Reshaping a minibinder against a Francisella Fic protein

The target was a Fic family protein from Francisella orientalis, possibly a single domain of it, and the binder was a 73-residue miniprotein.

Target sequence: MLEIRNAIKVYDTFNTLNYKSEEDFIKTHLLLMTGLVDEIGCYRSGSVDVMFGSDVIHVAPLSKKLPHLMSDLFNWISNIDEHPLISSCIFHYEFEFIHPFADGNGRMGRLWQSLILS

Starting binder: QKLSRAEMVKLMKKLLKKIQKKIEKKDDDDDDKRPRFGFSSKRLENLTKHMADFFKKQGFTNEDDIEKLFKKQ

Predicted structure:
């Protein structure tokens, strides 16, 4: 129930979001995950492992590198001159690789891909 | 004609390499020597498969239509 209420709030703001804005991105994570987990509206402070396929664990980048990696990603999406189908797909893949939140990366990735395509 | 998945992967690899080359060219024009954005060979291969599957899911399976999307390069 709370997860659905949070999603409705995010969709209510969808038309006001700027896909090029890292600030909007972090605020959207806060709104989406409020009351569901503890570490919201900020990048993770700890390490995480991300499963790719059945047998390879990718160790996501160290938390100290996240400000730089995410800044570079948003700079790239803000300046790329490619069709939204191409750019949104690349953004989604890179975001999942970086895995910058403690929780909610899947939902944020799908949401932001939709925003770029919109 | 609809491209097969294997044909889609081949096409996407070709086109993504052009995008990567364009990114590397902009980095060379900058005094900052650190690469800002790019893909290792393993990451490029995974992105290629991901993009091929995504485009096929969206119904973009015609080579000419796909190449038109990349023409702005």
């Amino acid at each position: 129930m709370l997860e659905i209420r949070n999603a409705i709030k995010v969709y209510d703001t969808f038309n006001t979001l700027n896909y090029k804005s890292e600030e909007d991105f972090i605020k959207t994570h806060l709104l989406l995950m409020t009351g569901l987990v503890d570490e919201i509206g900020c990048y993770r402070s700890g390490s995480v492992d991300v499963m790719f396929g059945s047998d390879v664990i990718h160790v996501a980048p160290l938390s100290k590198k996240l400000p730089h990696l995410m800044s570079d990603l948003f700079n790239w999406i803000s300046n790329i001159d490619e069709h939204p189908l191409i750019s949104s797909c690349i953004f989604h893949y890179e975001f999942e690789f970086i895995h910058p939140f403690a929780d909610g990366n899947g939902r944020m990735g799908r949401l932001w891909q939709s925003l770029i395509l919109s | 004609q609809k491209l097969s998945r294997a044909e889609m992967v081949k096409l996407m690899k070709k086109l993504l390499k052009k995008i990567q080359k364009k990114i590397e060219k902009k980095d060379d024009d900058d005094d900052d020597k650190r690469p800002r954005f790019g893909f290792s060979s393993k990451r490029l291969e995974n992105l290629t498969k991901h993009m091929a599957d995504f485009f096929k899911k969206q119904g973009f399976t015609n080579e000419d239509d796909i190449e038109k999307l990349f023409k702005k390069q």

The site was largely helical, with target Leu85, Ile86, Cys89, Ile90, Trp76 and Tyr93 forming a hydrophobic surface and Glu82 and Glu94 offering negative charge. Every structure and every effect on binding here was predicted by computer, not measured.

Each mutant was built on the best design so far, the template, and compared with it. Replaced residues always belong to the binder, and the partners they touch to the target.

The first mutant had isoleucine in place of loop residues Phe37 and Phe60 and of Leu69 in helix 3, plus aspartate in place of Asn46 in helix 2. Phe37 had touched Trp76, Ile90 and Glu94, Phe60 Leu85, Leu69 His83, and Asn46 Tyr93. It ranked better and became the template. Ile37 traded Ile90 for Leu73, Ile69 added Leu85 and Ile86, and the other two kept their partners. Broader hydrophobic packing may have helped, though no replacement was tested alone.

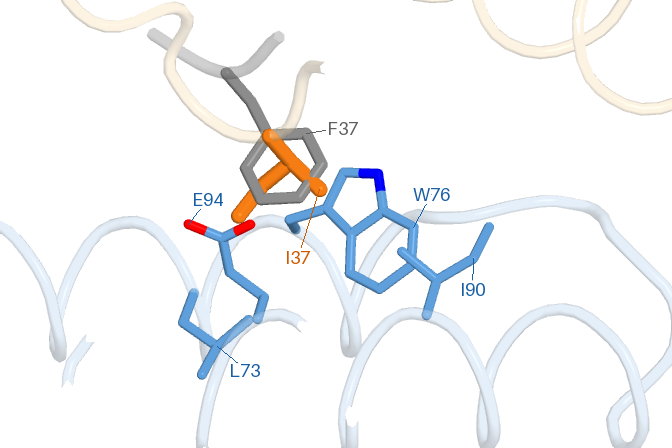
Isoleucine in place of Phe37 near target Leu73, Trp76, Ile90 and Glu94, with the old side chain gray, the new one orange and target residues blue. Here and below, any dashes link polar atoms that lie close in one sampled model; the text counts only contacts that most of the models share.

Next came valine in place of both Ile37 and Arg43, glutamine in place of Met51 and tryptophan in place of Phe54. Ile37 had lain against Trp76. In helix 2, Arg43 had paired with Glu94, Met51 had covered Ile86 and Cys89, and Phe54 had met Cys89, Gln113 and Leu117. The mutant scored far below the template, with no reliable placement. Losing a salt bridge while putting an amide against hydrophobic surface was plausibly costly.

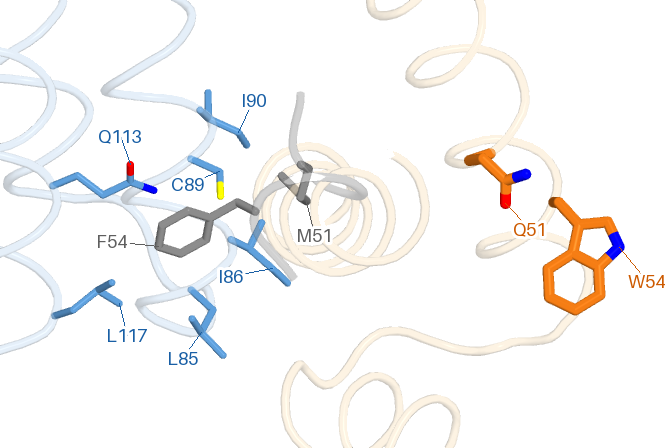
Glutamine in place of Met51 and tryptophan in place of Phe54, overlaid near target Ile86, Cys89, Gln113 and Leu117.

The third mutant put glutamate in place of Ile23 in helix 1 and glycine in place of Arg34 in the following loop. These had only grazed target Trp76 and Leu69, respectively. Predicted affinity decreased sharply, and the binding mode became uncertain. Such faint contacts did not explain the drop, although glycine may have loosened the loop.

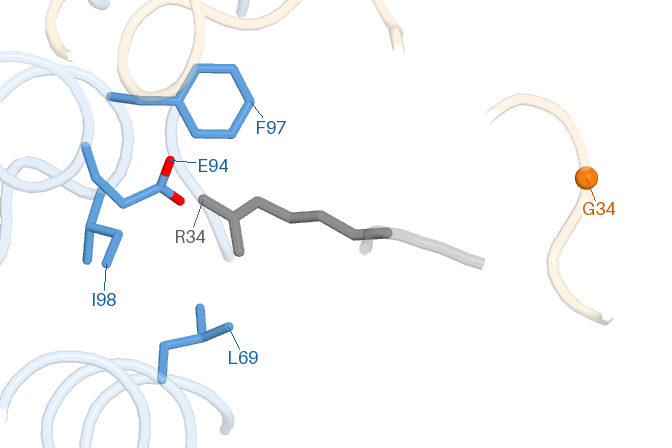
Glycine in place of Arg34, overlaid near target Leu69, Glu94 and Phe97.

The fourth combined those two replacements with glutamate in place of Asp32 and proline in place of Arg36. In this loop, Asp32 had sat near the like-charged Asp72, while Arg36 had formed a salt bridge with it. This too ranked far worse and could not be docked with confidence. Since the original pair had already fared badly, the additions could not be judged.

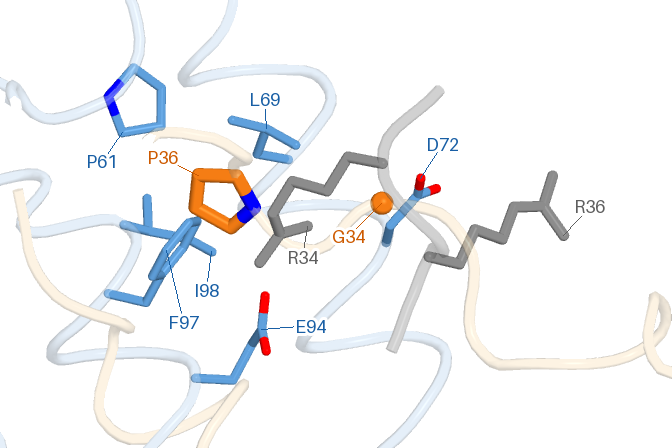
Glycine in place of Arg34 and proline in place of Arg36, overlaid near target Leu69, Asp72 and Phe97.

Glutamate in place of Asp32 returned alongside leucine in place of Ile37, arginine in place of Phe54 and valine in place of Ile69. The last three had touched the patches around Trp76, Leu117 and Leu85, respectively. The mutant came out far behind in the prediction. Glu32 had no lasting partner, Leu37 lost Leu73, Arg54 lost Leu117 and Val69 lost Leu85. Thinner hydrophobic packing apparently outweighed a new hydrogen bond from binder His50 to Gln113.

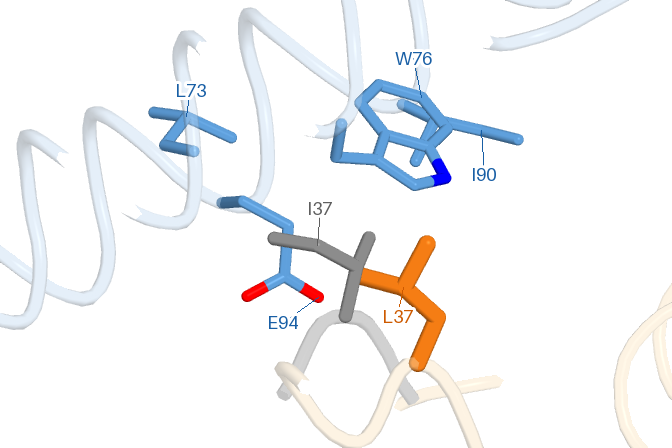
Leucine in place of Ile37 near target Leu73, Trp76 and Glu94.

The sixth mutant had tryptophan in place of Ile23, asparagine in place of Arg36, isoleucine in place of Lys42 and arginine in place of Lys72. Ile23 had brushed Trp76, Lys42 had been free, and Arg36 and Lys72 had paired with Asp72 and Asp81. The set was predicted to be strongly deleterious. With no dependable model of the complex, the cause stayed unclear.

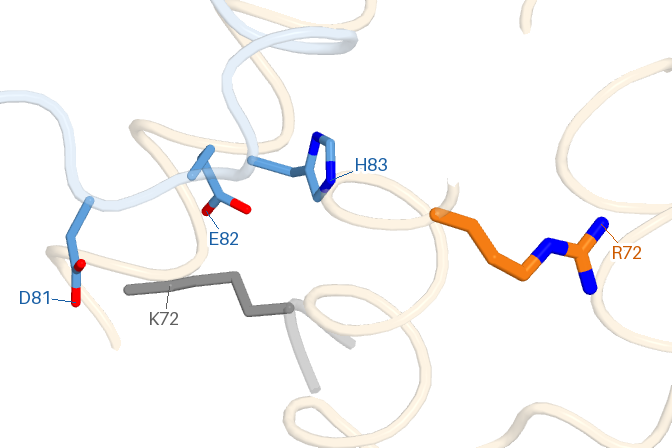
Arginine in place of Lys72, overlaid near target Asp81, Glu82 and His83.

Then came arginine in place of Lys22, lysine in place of Ile23, asparagine in place of Arg43 and methionine in place of Ile69. Lys22 and Arg43 had bridged to Glu82 and Glu94, Ile23 had skimmed Trp76, and Ile69 had rested on His83, Leu85 and Ile86. It scored far below the template, its position unresolved. Short, neutral asparagine could not supply arginine's salt bridge, which was one possible cause.

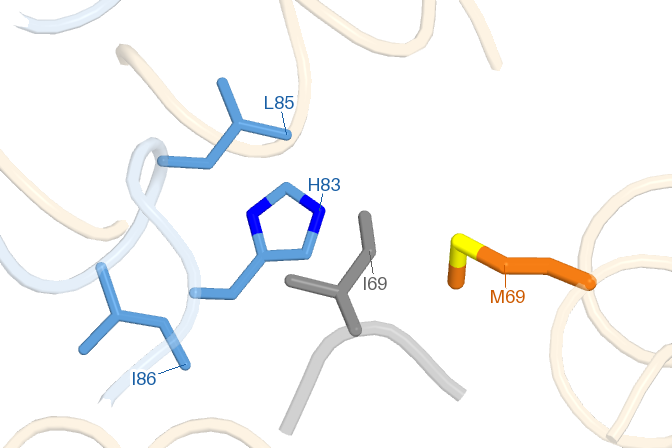
Methionine in place of Ile69, overlaid near target His83, Leu85 and Ile86.

The eighth mutant used leucine in place of Arg36, methionine in place of Arg43, phenylalanine in place of Ile60 and alanine in place of Ile69. The arginines had paired with Asp72 and Glu94, and both isoleucines had touched Leu85. Predicted affinity fell steeply, and no convincing complex emerged. Removing charge pairs while shrinking side chain 69 probably left too little grip.

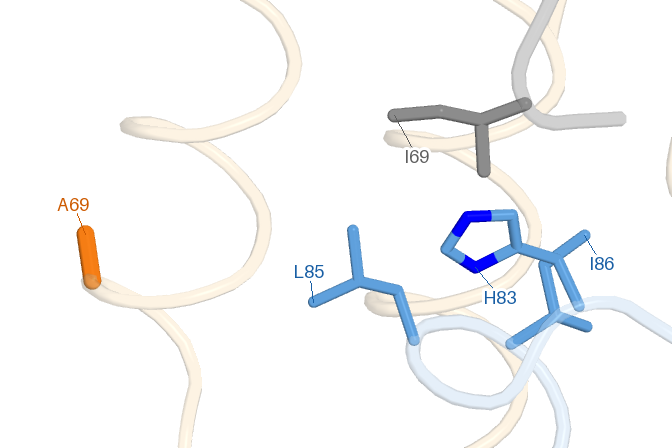
Alanine in place of Ile69, overlaid near target His83, Leu85 and Ile86.

The ninth paired glutamate in place of Ile23 with valine in place of loop residue Gly38, positions that had only just reached Trp76 and Glu94. It came out ahead in the prediction and was carried forward. Glu23 lightly touched Trp76 and Ile80, and Val38 had no stable partner, but binder Pro35 now lay against Asp72 and Asn75, while Ile37 left Glu94. Valine may have restrained the loop. Glu23 was evidently tolerable here, which cast suspicion on Gly34 in the earlier mutants.

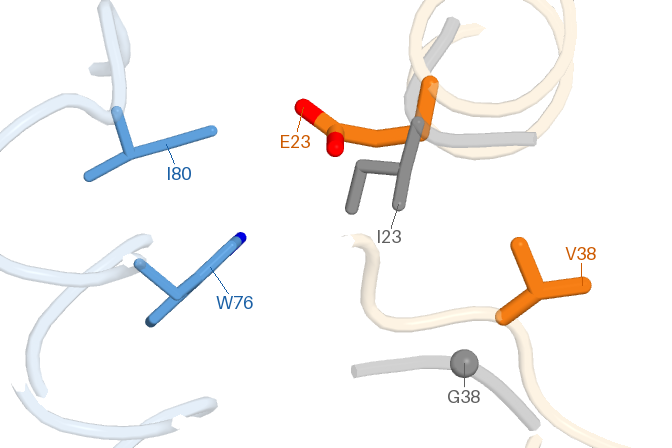
Glutamate in place of Ile23 and valine in place of Gly38, with target Trp76 and Ile80.

The tenth mutant had arginine in place of Lys22, threonine in place of Pro35, valine in place of Asp46 and tryptophan in place of Ile69. Their respective partners had included Glu82, Asn75, Tyr93 and Leu85. It ranked far worse, without a trustworthy binding mode. Tryptophan may have crowded position 69, or the loop may have needed proline's rigidity.

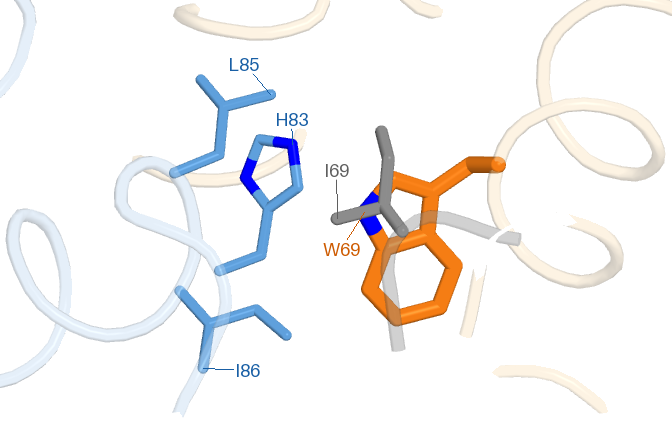
Tryptophan in place of Ile69, overlaid near target His83, Leu85 and Ile86.

Next were leucine in place of Met12 in helix 1, glycine in place of Asp30 and serine in place of Arg36 in the loop, and lysine in place of Ser41 in helix 2. None had a persistent contact in this template, not even Arg36. The combination was predicted to be beneficial and became the template. Of the new residues only Ser36 reached the target, grazing Trp76. However, binder Glu23 now hydrogen-bonded to Trp76, Arg34 lay against that ring, and Arg43 gained a backbone hydrogen bond with Tyr93. The benefit was probably indirect, through a better-seated loop.

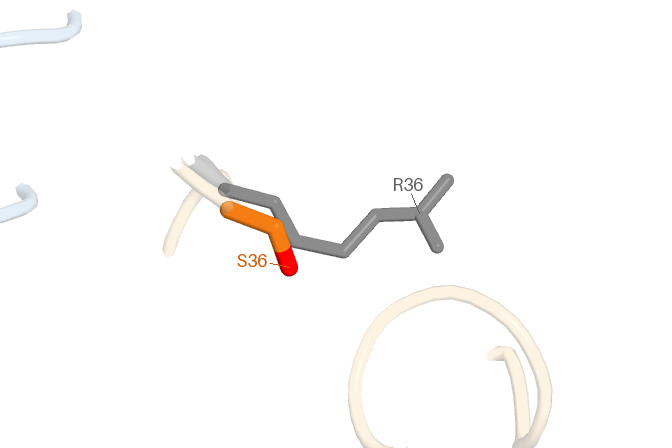
Serine in place of Arg36, with no target residue close enough to be drawn.

The twelfth mutant put asparagine in place of Phe39, valine in place of both Arg43 and Ile69, and tyrosine in place of Lys72. Loop residue Phe39 had covered Ile90 and Tyr93, Arg43 had engaged Tyr93, Glu94 and Phe97, Ile69 had sat on the Leu85 patch, and Lys72 had brushed His83. It scored far below the template. The binder shifted, leaving Asn39 free, Val43 on Leu85, and Val69 and Tyr72 faintly touching the regions of Ile57 and His99. The anchors around Tyr93 had presumably helped fix its orientation.

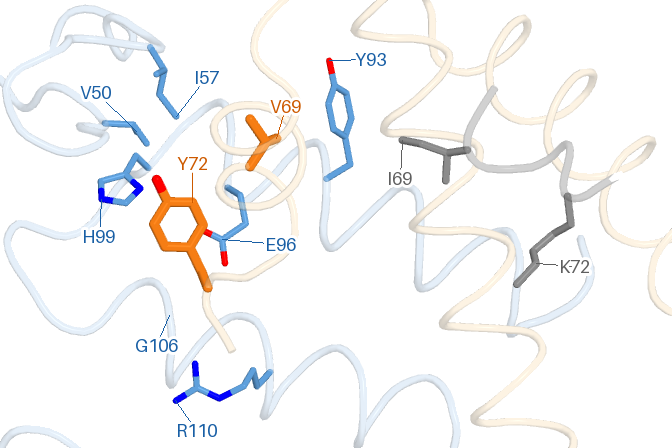
Valine in place of Ile69 and tyrosine in place of Lys72, overlaid near target Ile57, His99, Gly106 and Arg110.

Then came leucine in place of both Lys33 and Arg43, serine in place of Phe54 and methionine in place of Lys72. The lysines had skimmed Asn79 and His83, while Arg43 had held Tyr93 and Glu94, and Phe54 the Leu117 patch. Predicted affinity decreased greatly. In an altered orientation, Leu33 and Ser54 had no partners, Leu43 met Leu85, and Met72 made a backbone hydrogen bond with Arg110. Stripping two anchors from helix 2 likely let it slip.

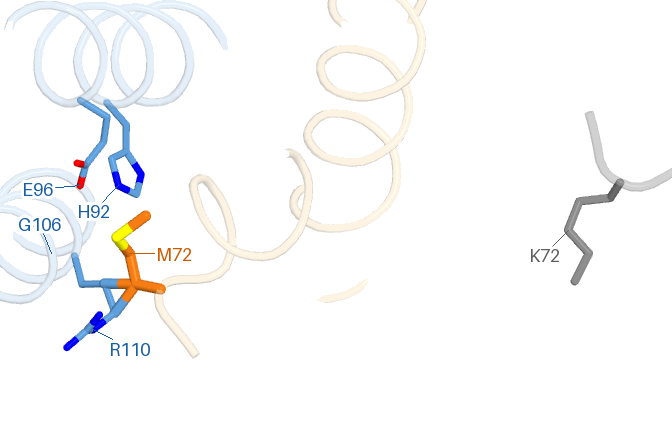
Methionine in place of Lys72, overlaid near target His92, Glu96, Gly106 and Arg110.

The fourteenth mutant had arginine in place of Lys22, histidine in place of Arg34, lysine in place of Phe54 and leucine in place of Ile69. Arg34 had spanned Trp76, Asn79 and Ile80, and the others had touched Glu82, Leu117 and Leu85, respectively. It fell far behind in the prediction and found no secure position. A charge at the largely hydrophobic position 54 was one plausible liability.

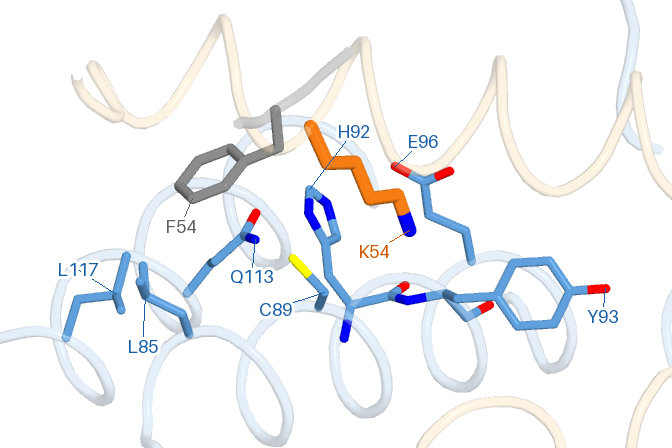
Lysine in place of Phe54 near target Cys89, Gln113 and Leu117.

Another mutant carried isoleucine in place of Pro35, tyrosine in place of both Arg43 and Phe55, and lysine in place of Ile69. Pro35 had touched Asp72 and Asn75, Arg43 Tyr93 and Glu94, and Phe55 and Ile69 both Leu85. It ranked much worse, with its placement in doubt. Polar groups beside Leu85 and the missing salt bridge could each have contributed.

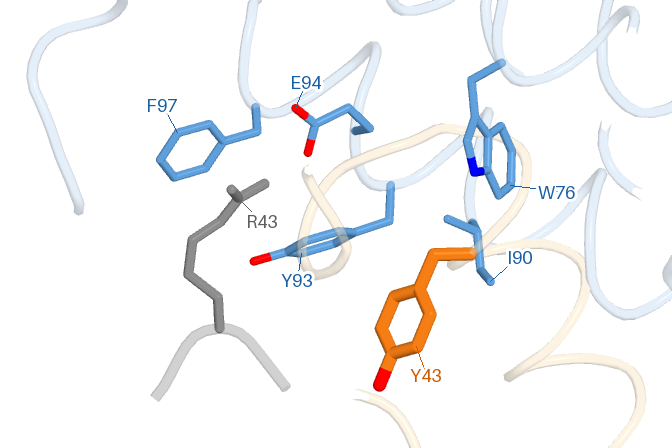
Tyrosine in place of Arg43, overlaid near target Tyr93, Glu94 and Phe97.

The sixteenth put asparagine in place of both Pro35 and His50. The proline had rested on Asp72 and Asn75, and the histidine, in helix 2, on Cys89, His92 and Tyr93. The pair was predicted to be highly deleterious. The binder moved, and neither asparagine kept a contact, suggesting that at least one of those rings mattered.

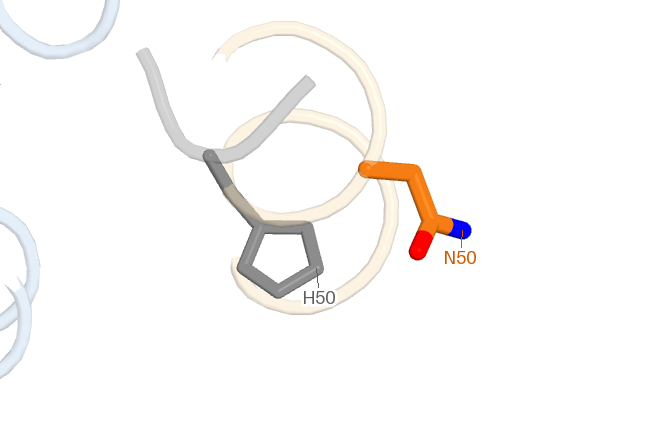
Asparagine in place of His50, in an overlay with no target residue close enough to be drawn.

The seventeenth had alanine in place of Pro35, lysine in place of Arg43, phenylalanine in place of Leu47 and leucine in place of Phe54. Leu47 had lain on Ile90 and Tyr93, and the others had touched Asn75, Glu94 and Leu117, respectively. It scored far below the template and gave no credible arrangement. Charge and hydrophobicity were broadly preserved, so side-chain shape probably mattered too.

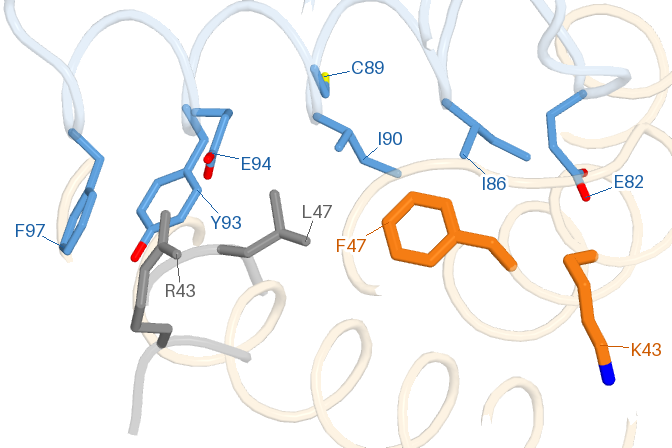
Lysine in place of Arg43 and phenylalanine in place of Leu47, overlaid near target Ile90, Tyr93, Glu94 and Phe97.

The best design overall was the eleventh mutant, which also carried the replacements of the first and ninth. It ranked far better than the start, with a confidently predicted interface.

Final binder: QKLSRAEMVKLLKKLLKKIQKKEEKKDDDGDDKRPSIVFSKKRLEDLTKHMADFFKKQGITNEDDIEKIFKKQ

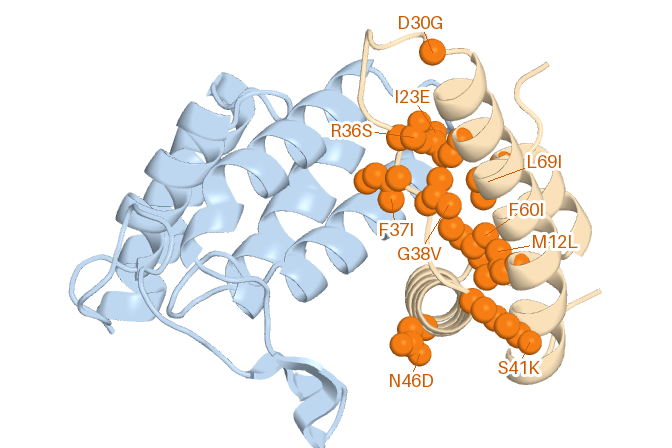
The whole final complex, with the target pale blue, the binder pale orange and side chains that differ from the start as orange spheres.

For this target, the predictions favored hydrophobic cover over Leu85, Ile86, Cys89, Ile90 and Leu117, supplied by binder Phe39, Leu47, Met51, Phe54, Phe55, Ile60, Ile69 and Phe70. Around target Tyr93 they favored His50 and an arginine at 43, able to pack, hydrogen-bond and pair with Glu94, while binder Lys22 answered Glu82. Near target Trp76 and Asn75, they favored Glu23 as a hydrogen-bonding partner and a loop packing through Arg34, Pro35 and Ile37.

They disfavored mutants that replaced Arg34, Pro35, Arg43 or Phe54, moved away from isoleucine at 69, or brought polar groups onto the hydrophobic surface. Because replacements always came in groups, these were patterns across mutants, and no single residue was shown to be essential.